# Single replacements in a nanobody against CheY

The target is the bacterial chemotaxis response regulator CheY.

Target sequence: MAKIMIIDDSLVARMSLKACIPKDAGHEIKEGNDGSVAIELYPTFQPDVTFMDLTMPGVDGMAALAEIRKLDPTARVIILTADIQTRTIERVMELGAFGLLKKPPVKDAVQAELNKALATEKQ

Starting nanobody, numbered sequentially along the chain: QVQLVETGGGLVQAGGSLRLSCAASGNTSSIAWMGWFRQAPGKQRELVAAIFGSGLKVYADSVKGRFTISRDNTKGSVYLQMNSLKPEDTAVYYCAARAVGPGGRPKRYWGRGTQVTVSS

Co-folded model of the target and the binder:
């Protein structure tokens, strides 16, 4: 059971992503529609995993990623983007993104990234 | 923590091929993504290719169509098939991974690197 934050300016995109997340695991999900909402919600919700759309009006996903990583160096942010250009990918990796999904996401891909993001250090 | 060991580098003539391998050990289940970076003398380290948890593959523009990244999920290994090699591909190639480290903090891990030299 984990706290999952989903940030995308499209309601349909958020609904589609939520449908990819196993409901029987009892995850708590909160949504936001832009990067400023993500930054404001982060410290109060304290998500274990954040799914972040890259292209949003106002505060975009790169800016939100950078701010969240400043607030919480342990943050595990999975970026969603339709733009897979090399420069864009290098930038999100540099900012400390934990993972990357191409839009539109599919269930197996979302679950693979979620499982990696929920993994813990084993001794 | 994760340890990365590269193999497969060497000297090859222009137009030739090499296959790099990177073996991961340690907490490999926590690996978020793996990839290859390279650094030529006097230059900054640059992304060559990466593969993410979802299976999404990305490539630098300079290697698209010539290099192919692949992954063996059961072994925690990643490979770089390098075809149609050019002298400008000469560099030390580093395996990299983002994985969960001590305290649950995501960290980027690096191998020691393997030299690739392409002669004309």
């Amino acid at each position: 059971m984990a706290k999952i934050m989903i940030i995308d300016d499209s309601l349909v995109a958020r609904m589609s992503l939520k449908a990819c997340i196993p409901k029987d695991a009892g995850h708590e999900i909160k949504e936001g529609n832009d990067g400023s909402v993500a930054i404001e919600l982060y410290p109060t919700f304290q998500p274990d995993v954040t799914f972040m759309d890259l292209t949003m009006p106002g505060v975009d996903g790169m800016a939100a990623l950078a701010e969240i990583r400043k607030l919480d160096p342990t943050a595990r942010v999975i970026i969603l983007t339709a733009d897979i250009q090399t420069r864009t990918i290098e930038r999100v990796m540099e900012l400390g993104a934990f993972g990357l999904l191409k839009k539109p996401p599919v269930k197996d891909a979302v679950q693979a990234e979620l499982n990696k993001a929920l993994a813990t250090e084993k001794q | 923590q994760v340890q990365l060991v590269e193999t497969g580098g060497g000297l090859v003539q222009a137009g030739g091929s090499l296959r790099l391998s990177c073996a991961a050990s340690g907490n490999t289940s926590s690996i978020a993504w793996m990839g290859w970076f390279r650094q030529a003398p006097g230059k900054q380290r640059e992304l060559v290719a990466a593969i993410f948890g979802s299976g999404l593959k990305v490539y630098a523009d300079s290697v698209k169509g010539r290099f192919t990244i692949s992954r063996d999920n059961t072994k925690g290994s990643v490979y770089l098939q390098m075809n149609s090699l050019k002298p400008e591909d000469t560099a030390v190639y580093y395996c990299a991974a983002r994985a969960v480290g001590p305290g649950g903090r995501p960290k980027r891990y690096w191998g020691r690197g393997t030299q690739v030299t392409v002669s004309s």

All structures and binding effects described here are computed predictions, and none has been measured.

## F52V

F52V, in the binder's CDR2, is predicted to be very harmful. In the starting design, the phenylalanine ring rests against target M93, G99 and L100, whereas the valine variant cannot be placed reliably. A short, branched side chain probably fails to cover this nonpolar patch. The starting design remains the incumbent.

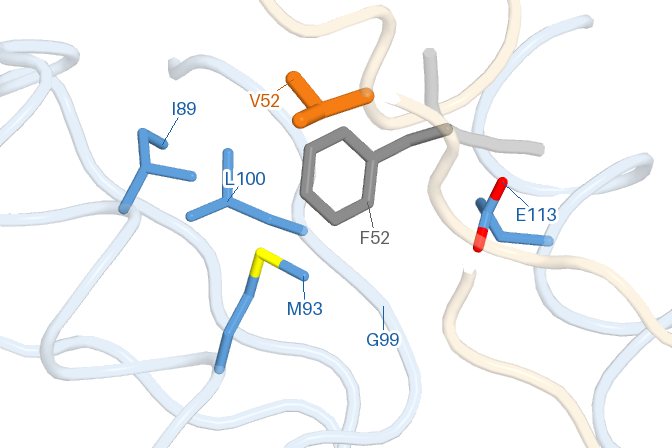
F52V is shown with target I89, M93, G99, L100 and E113, with the old side chain in gray, the new one in orange and target residues in blue. In every panel, a dashed line is a polar contact in that particular model; the discussion ignores those that don't recur across predictions.

## L56F

The CDR2 replacement L56F is predicted to be harmful and is not kept. Leucine touches target L100 and K102, and phenylalanine retains both while also reaching I84 and I89. The added contacts do not explain the loss, but they show that touching more of the target need not improve a design.

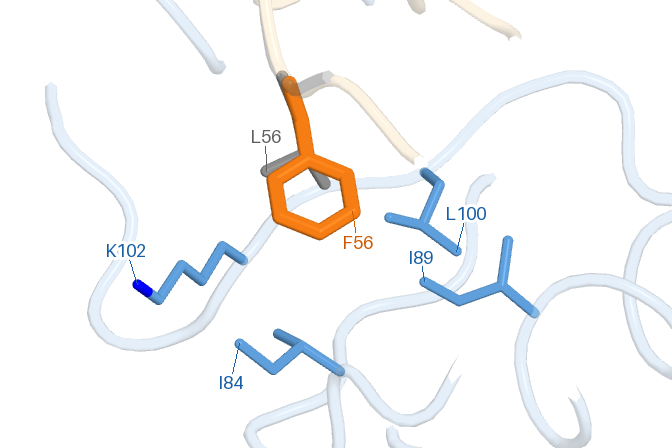
L56F is shown with target I84, I89, L100 and K102.

## A32Y

In CDR1, A32Y is predicted to be strongly harmful, so the incumbent stands. Alanine lies against target F98, and with tyrosine no dependable binding pose emerges. The space beside the target's ring may be too tight for a bulky aromatic group.

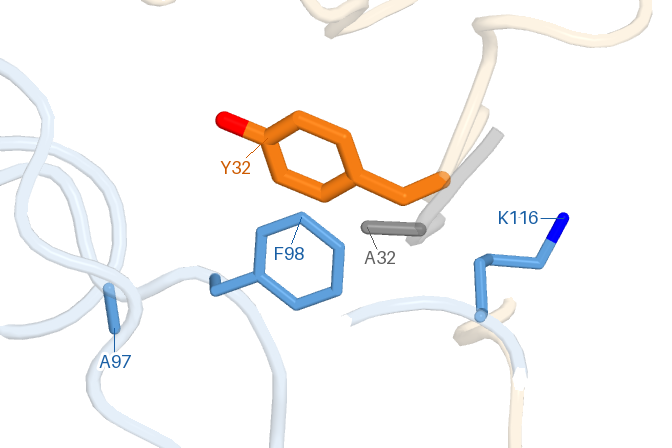
A32Y is shown with target A97, F98 and K116.

## S54N

A large harmful effect is predicted for S54N, which is discarded. This CDR2 serine sits against A109 and E113 on a target helix, and its backbone hydrogen-bonds to E113. Asparagine leaves the complex uncertain, perhaps because its larger side chain crowds the loop's approach to the helix.

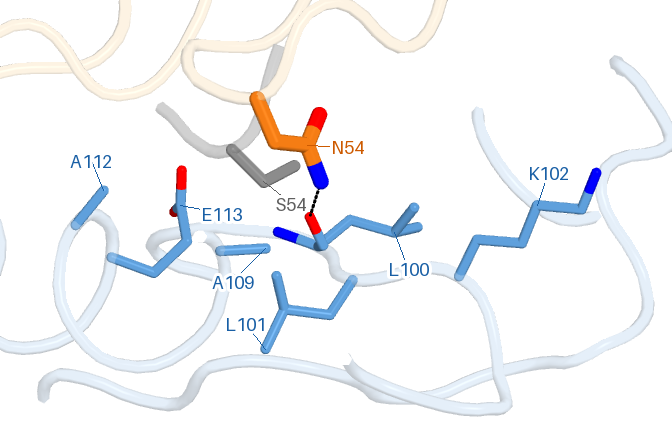
S54N is shown with target L100, L101, K102, A109, A112 and E113.

## F52R

F52R is predicted to be very harmful, and phenylalanine stays. The variant has no trustworthy pose to compare with the ring's contacts at target M93, G99 and L100. Arginine has ample reach, but its charged tip is probably costly to bury against this nonpolar surface.

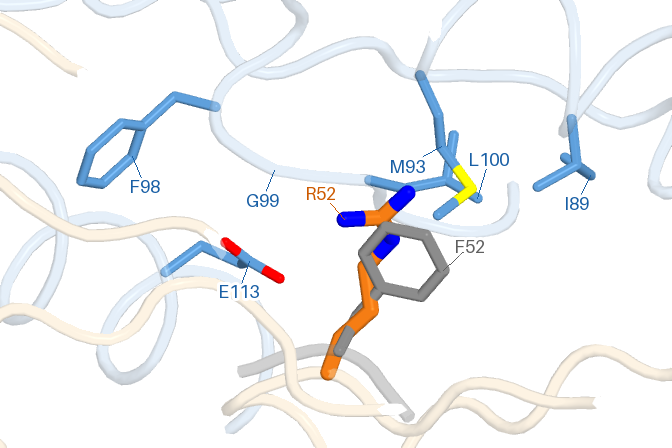
F52R, laid onto the earlier design's pose, is shown with target I89, M93, F98, G99, L100 and E113.

## S54P

The S54P replacement is predicted to be severely harmful and is dropped. Serine's fit against target A109 and E113 gives way to an unresolved binding mode. Proline adds bulk, restricts the backbone and removes its amide hydrogen, any of which could disturb a loop that bonds through its main chain.

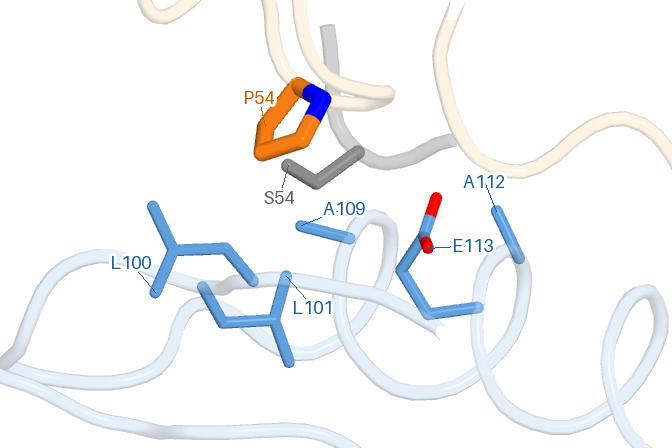
S54P is shown with target L100, L101, A109, A112 and E113.

## A32S

A32S is predicted to be helpful, and this variant becomes the incumbent. Serine preserves alanine's contact with target F98 and adds a hydrogen bond to that residue's backbone. The likely benefit is a hydroxyl that satisfies a main-chain polar group while adding little volume.

Elsewhere, binder R98 shifts its packing from target G96 to A97, and binder P106 reaches target P73. Binder Q1 loses its backbone hydrogen bond to target E121, and binder V100 no longer touches target F98.

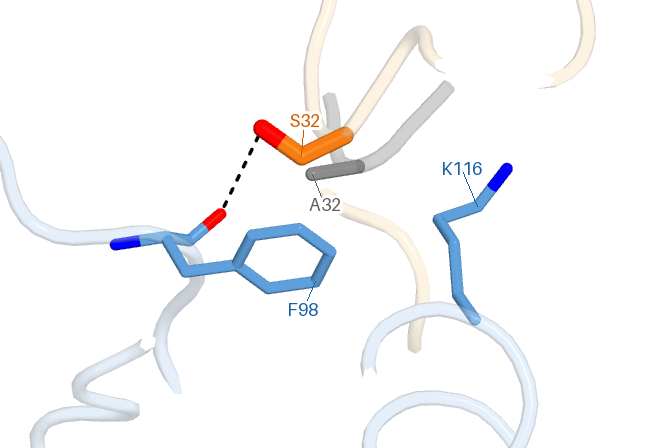
A32S is shown with target F98 and K116.

## I31F

On the A32S background, I31F is predicted to be very harmful and is not retained. Either residue at this CDR1 position hydrogen-bonds through its backbone to target K116, and binder V100 gains a contact with target T120. These contacts do not account for the decline. The ring might interfere with the loop's own shape.

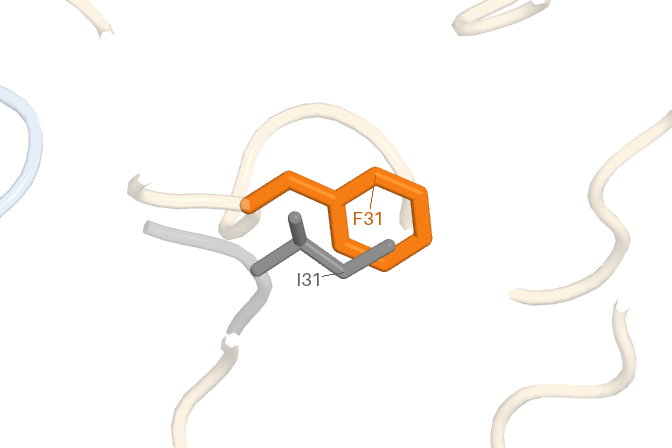
I31F is shown with no target residue close enough to be drawn.

## S54V

S54V is predicted to be strongly harmful, leaving the incumbent unchanged. Where serine fits against target A109 and E113, valine yields no reliable complex. Together with asparagine and proline, it suggests a site with little tolerance for extra bulk, whether polar or nonpolar.

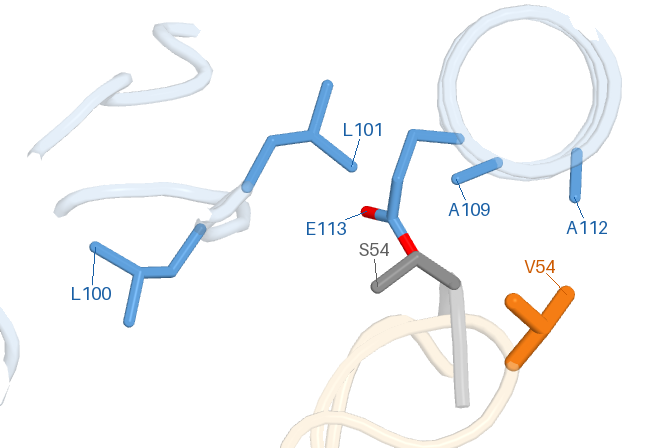
S54V is shown with target L100, L101, A109, A112 and E113.

## Y59H

Y59H, in CDR2, is predicted to be harmless but brings no gain, so tyrosine stays. Both residues form a backbone hydrogen bond to target T86. Because the main chain makes this contact, the exchange of rings probably matters little to the target.

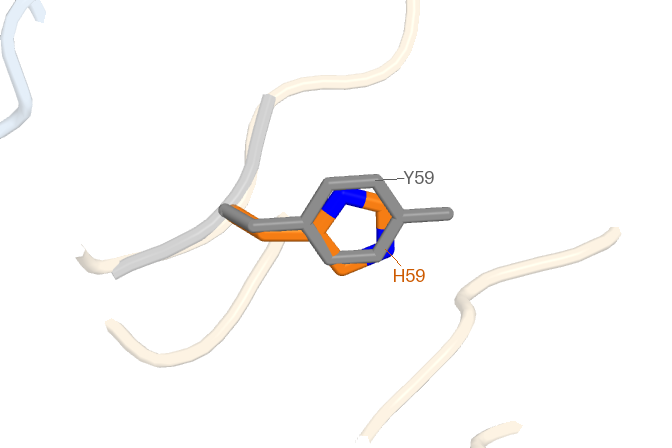
Y59H is shown with no target residue near enough to be drawn.

## G53A

A helpful effect is predicted for G53A, which joins A32S in the incumbent. This CDR2 position keeps its backbone hydrogen bond to target E113, and alanine now also nestles against E113 and K116. Its methyl group plausibly fills a small gap beside the helix, where even charged residues offer nonpolar stems. It may also make the loop less flexible.

Binder S29 gains a backbone hydrogen bond to target K116, and binder L56 and V58 reach target I84. Contacts are lost between binder F52 and target I89, and between binder P106 and target T74.

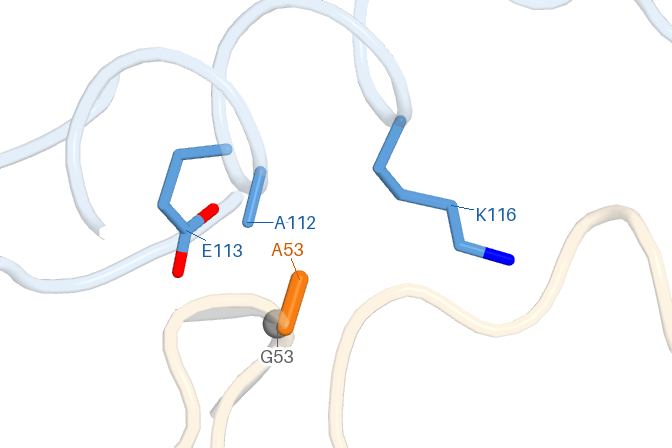
G53A is shown with target A112, E113 and K116.

## S54D

Against the A32S+G53A incumbent, S54D is predicted to be harmful and is set aside. Serine here hydrogen-bonds to the backbone of target L100, touches A109 and E113, and bonds to E113 through its own backbone. Aspartate instead touches target L101 and bonds to the K102 backbone.

The neighbours rearrange as well. Binder A53 and S29 lose their backbone bonds to target E113 and K116, respectively, and binder F52 trades target G99 for I89. Binder S32 gains a hydrogen bond to target E113, and binder V58 meets target T86. Extra bulk, perhaps with repulsion from E113, may displace the loop. The contacts leave open why aspartate costs less than the similarly sized asparagine.

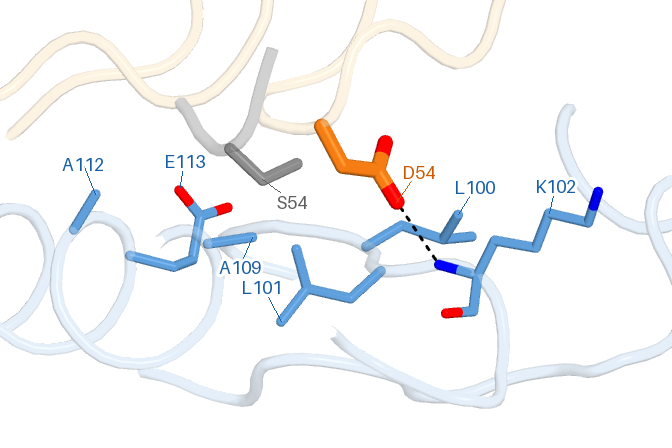
S54D is shown with target L100, L101, K102, A109, A112 and E113.

## S29E

The CDR1 replacement S29E is predicted to be harmless, with about the same result as the incumbent, and is not adopted. The backbone hydrogen bond to target K116 persists, while binder L56 loses contact with target I84. No salt bridge to K116 appears, so placing an acid near this lysine seems insufficient to pair them.

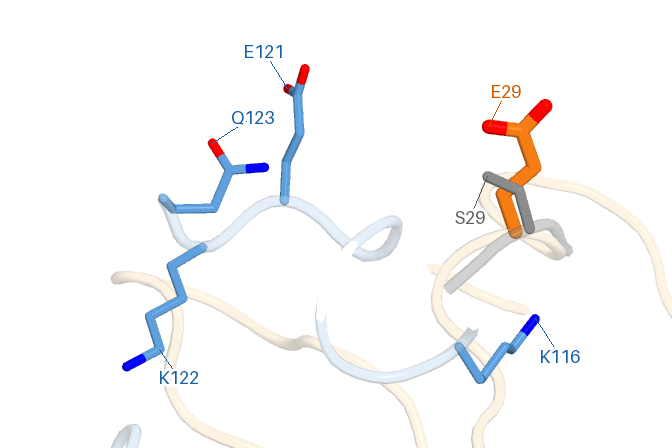
S29E is shown with target K116, E121, K122 and Q123.

## P106L

P106L, in CDR3, is predicted to be helpful and is carried forward. Proline touches only target P73. Leucine lies against target R76 and F98, and its backbone hydrogen-bonds to target R69 and to the main chain of P73. Removing proline frees an amide hydrogen and relaxes the backbone, which probably complements the longer nonpolar side chain.

Binder R98 moves a hydrogen bond from the backbone of target G96 to that of M93, and now rests against G96. Binder L56 and V58 both lose contact with target I84.

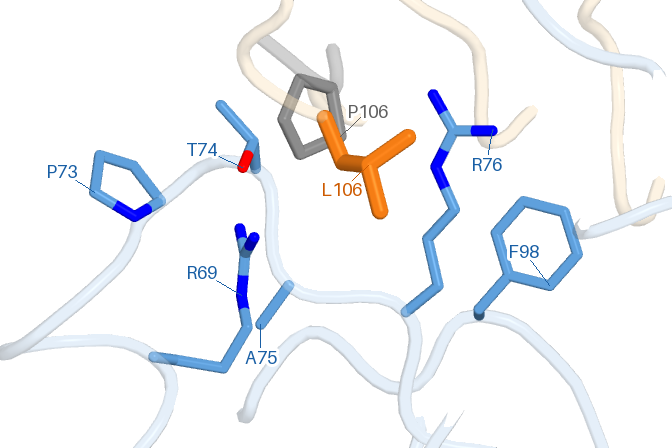
P106L is shown with target R69, P73, T74, A75, R76 and F98.

## F52L

F52L is predicted to be very harmful and is rejected. The incumbent's phenylalanine covers target G99 and L100, but the leucine variant has no well-defined placement. Hydrophobicity alone appears insufficient, and the results for valine, arginine and leucine all point to a need for the broad, flat ring.

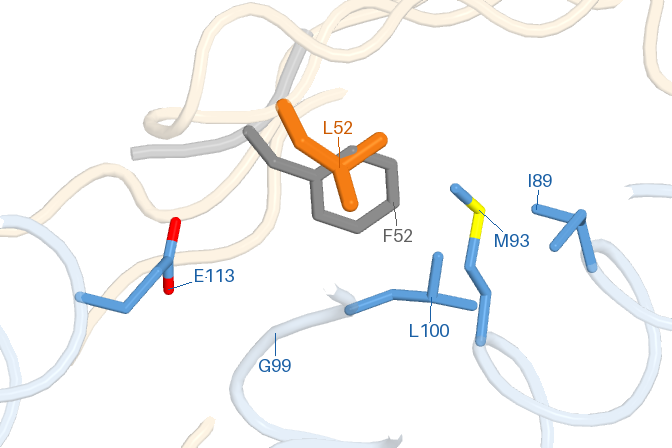
F52L is shown with target I89, M93, G99, L100 and E113.

## A32S+G53A+P106L

The best design combines A32S+G53A+P106L. It is predicted to be far better than the starting nanobody, and its interface is modelled with confidence.

Final sequence: QVQLVETGGGLVQAGGSLRLSCAASGNTSSISWMGWFRQAPGKQRELVAAIFASGLKVYADSVKGRFTISRDNTKGSVYLQMNSLKPEDTAVYYCAARAVGPGGRLKRYWGRGTQVTVSS

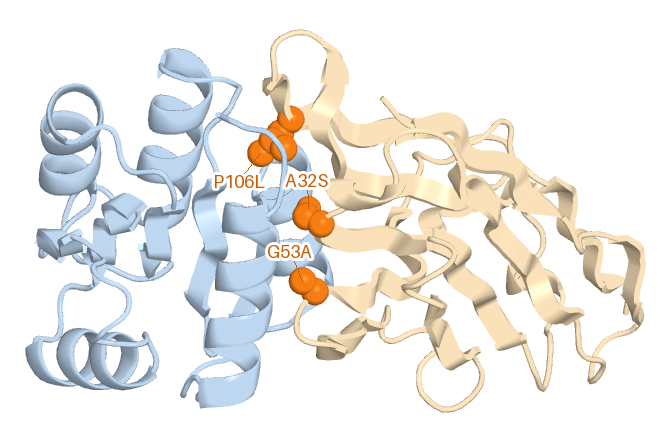
The whole final complex is shown with the target in pale blue, the binder in pale orange and the side chains changed by A32S+G53A+P106L as orange spheres.

The predictions favor a binder that covers the target's surface around M93 and F98 to L100 with nonpolar side chains. Binder F52 lies over target G99 and L100, while binder W33, F37 and L47 gather at target M93, although those three are not varied here. Leucine is preferred to phenylalanine at binder position 56, beside target L100 and K102. It is also preferred to proline at position 106, where it combines packing with backbone hydrogen bonds.

Where the loops approach closely, the predictions favor small binder residues: serine at 32 to bond with the target F98 backbone, alanine at 53 against target E113 and K116, and serine at 54 beside target A109. Binder positions 29 and 59 make backbone contacts and tolerate the replacements tried, without benefit. The changes to avoid are loss of the ring at 52, larger side chains at 54, tyrosine at 32 and phenylalanine at 31.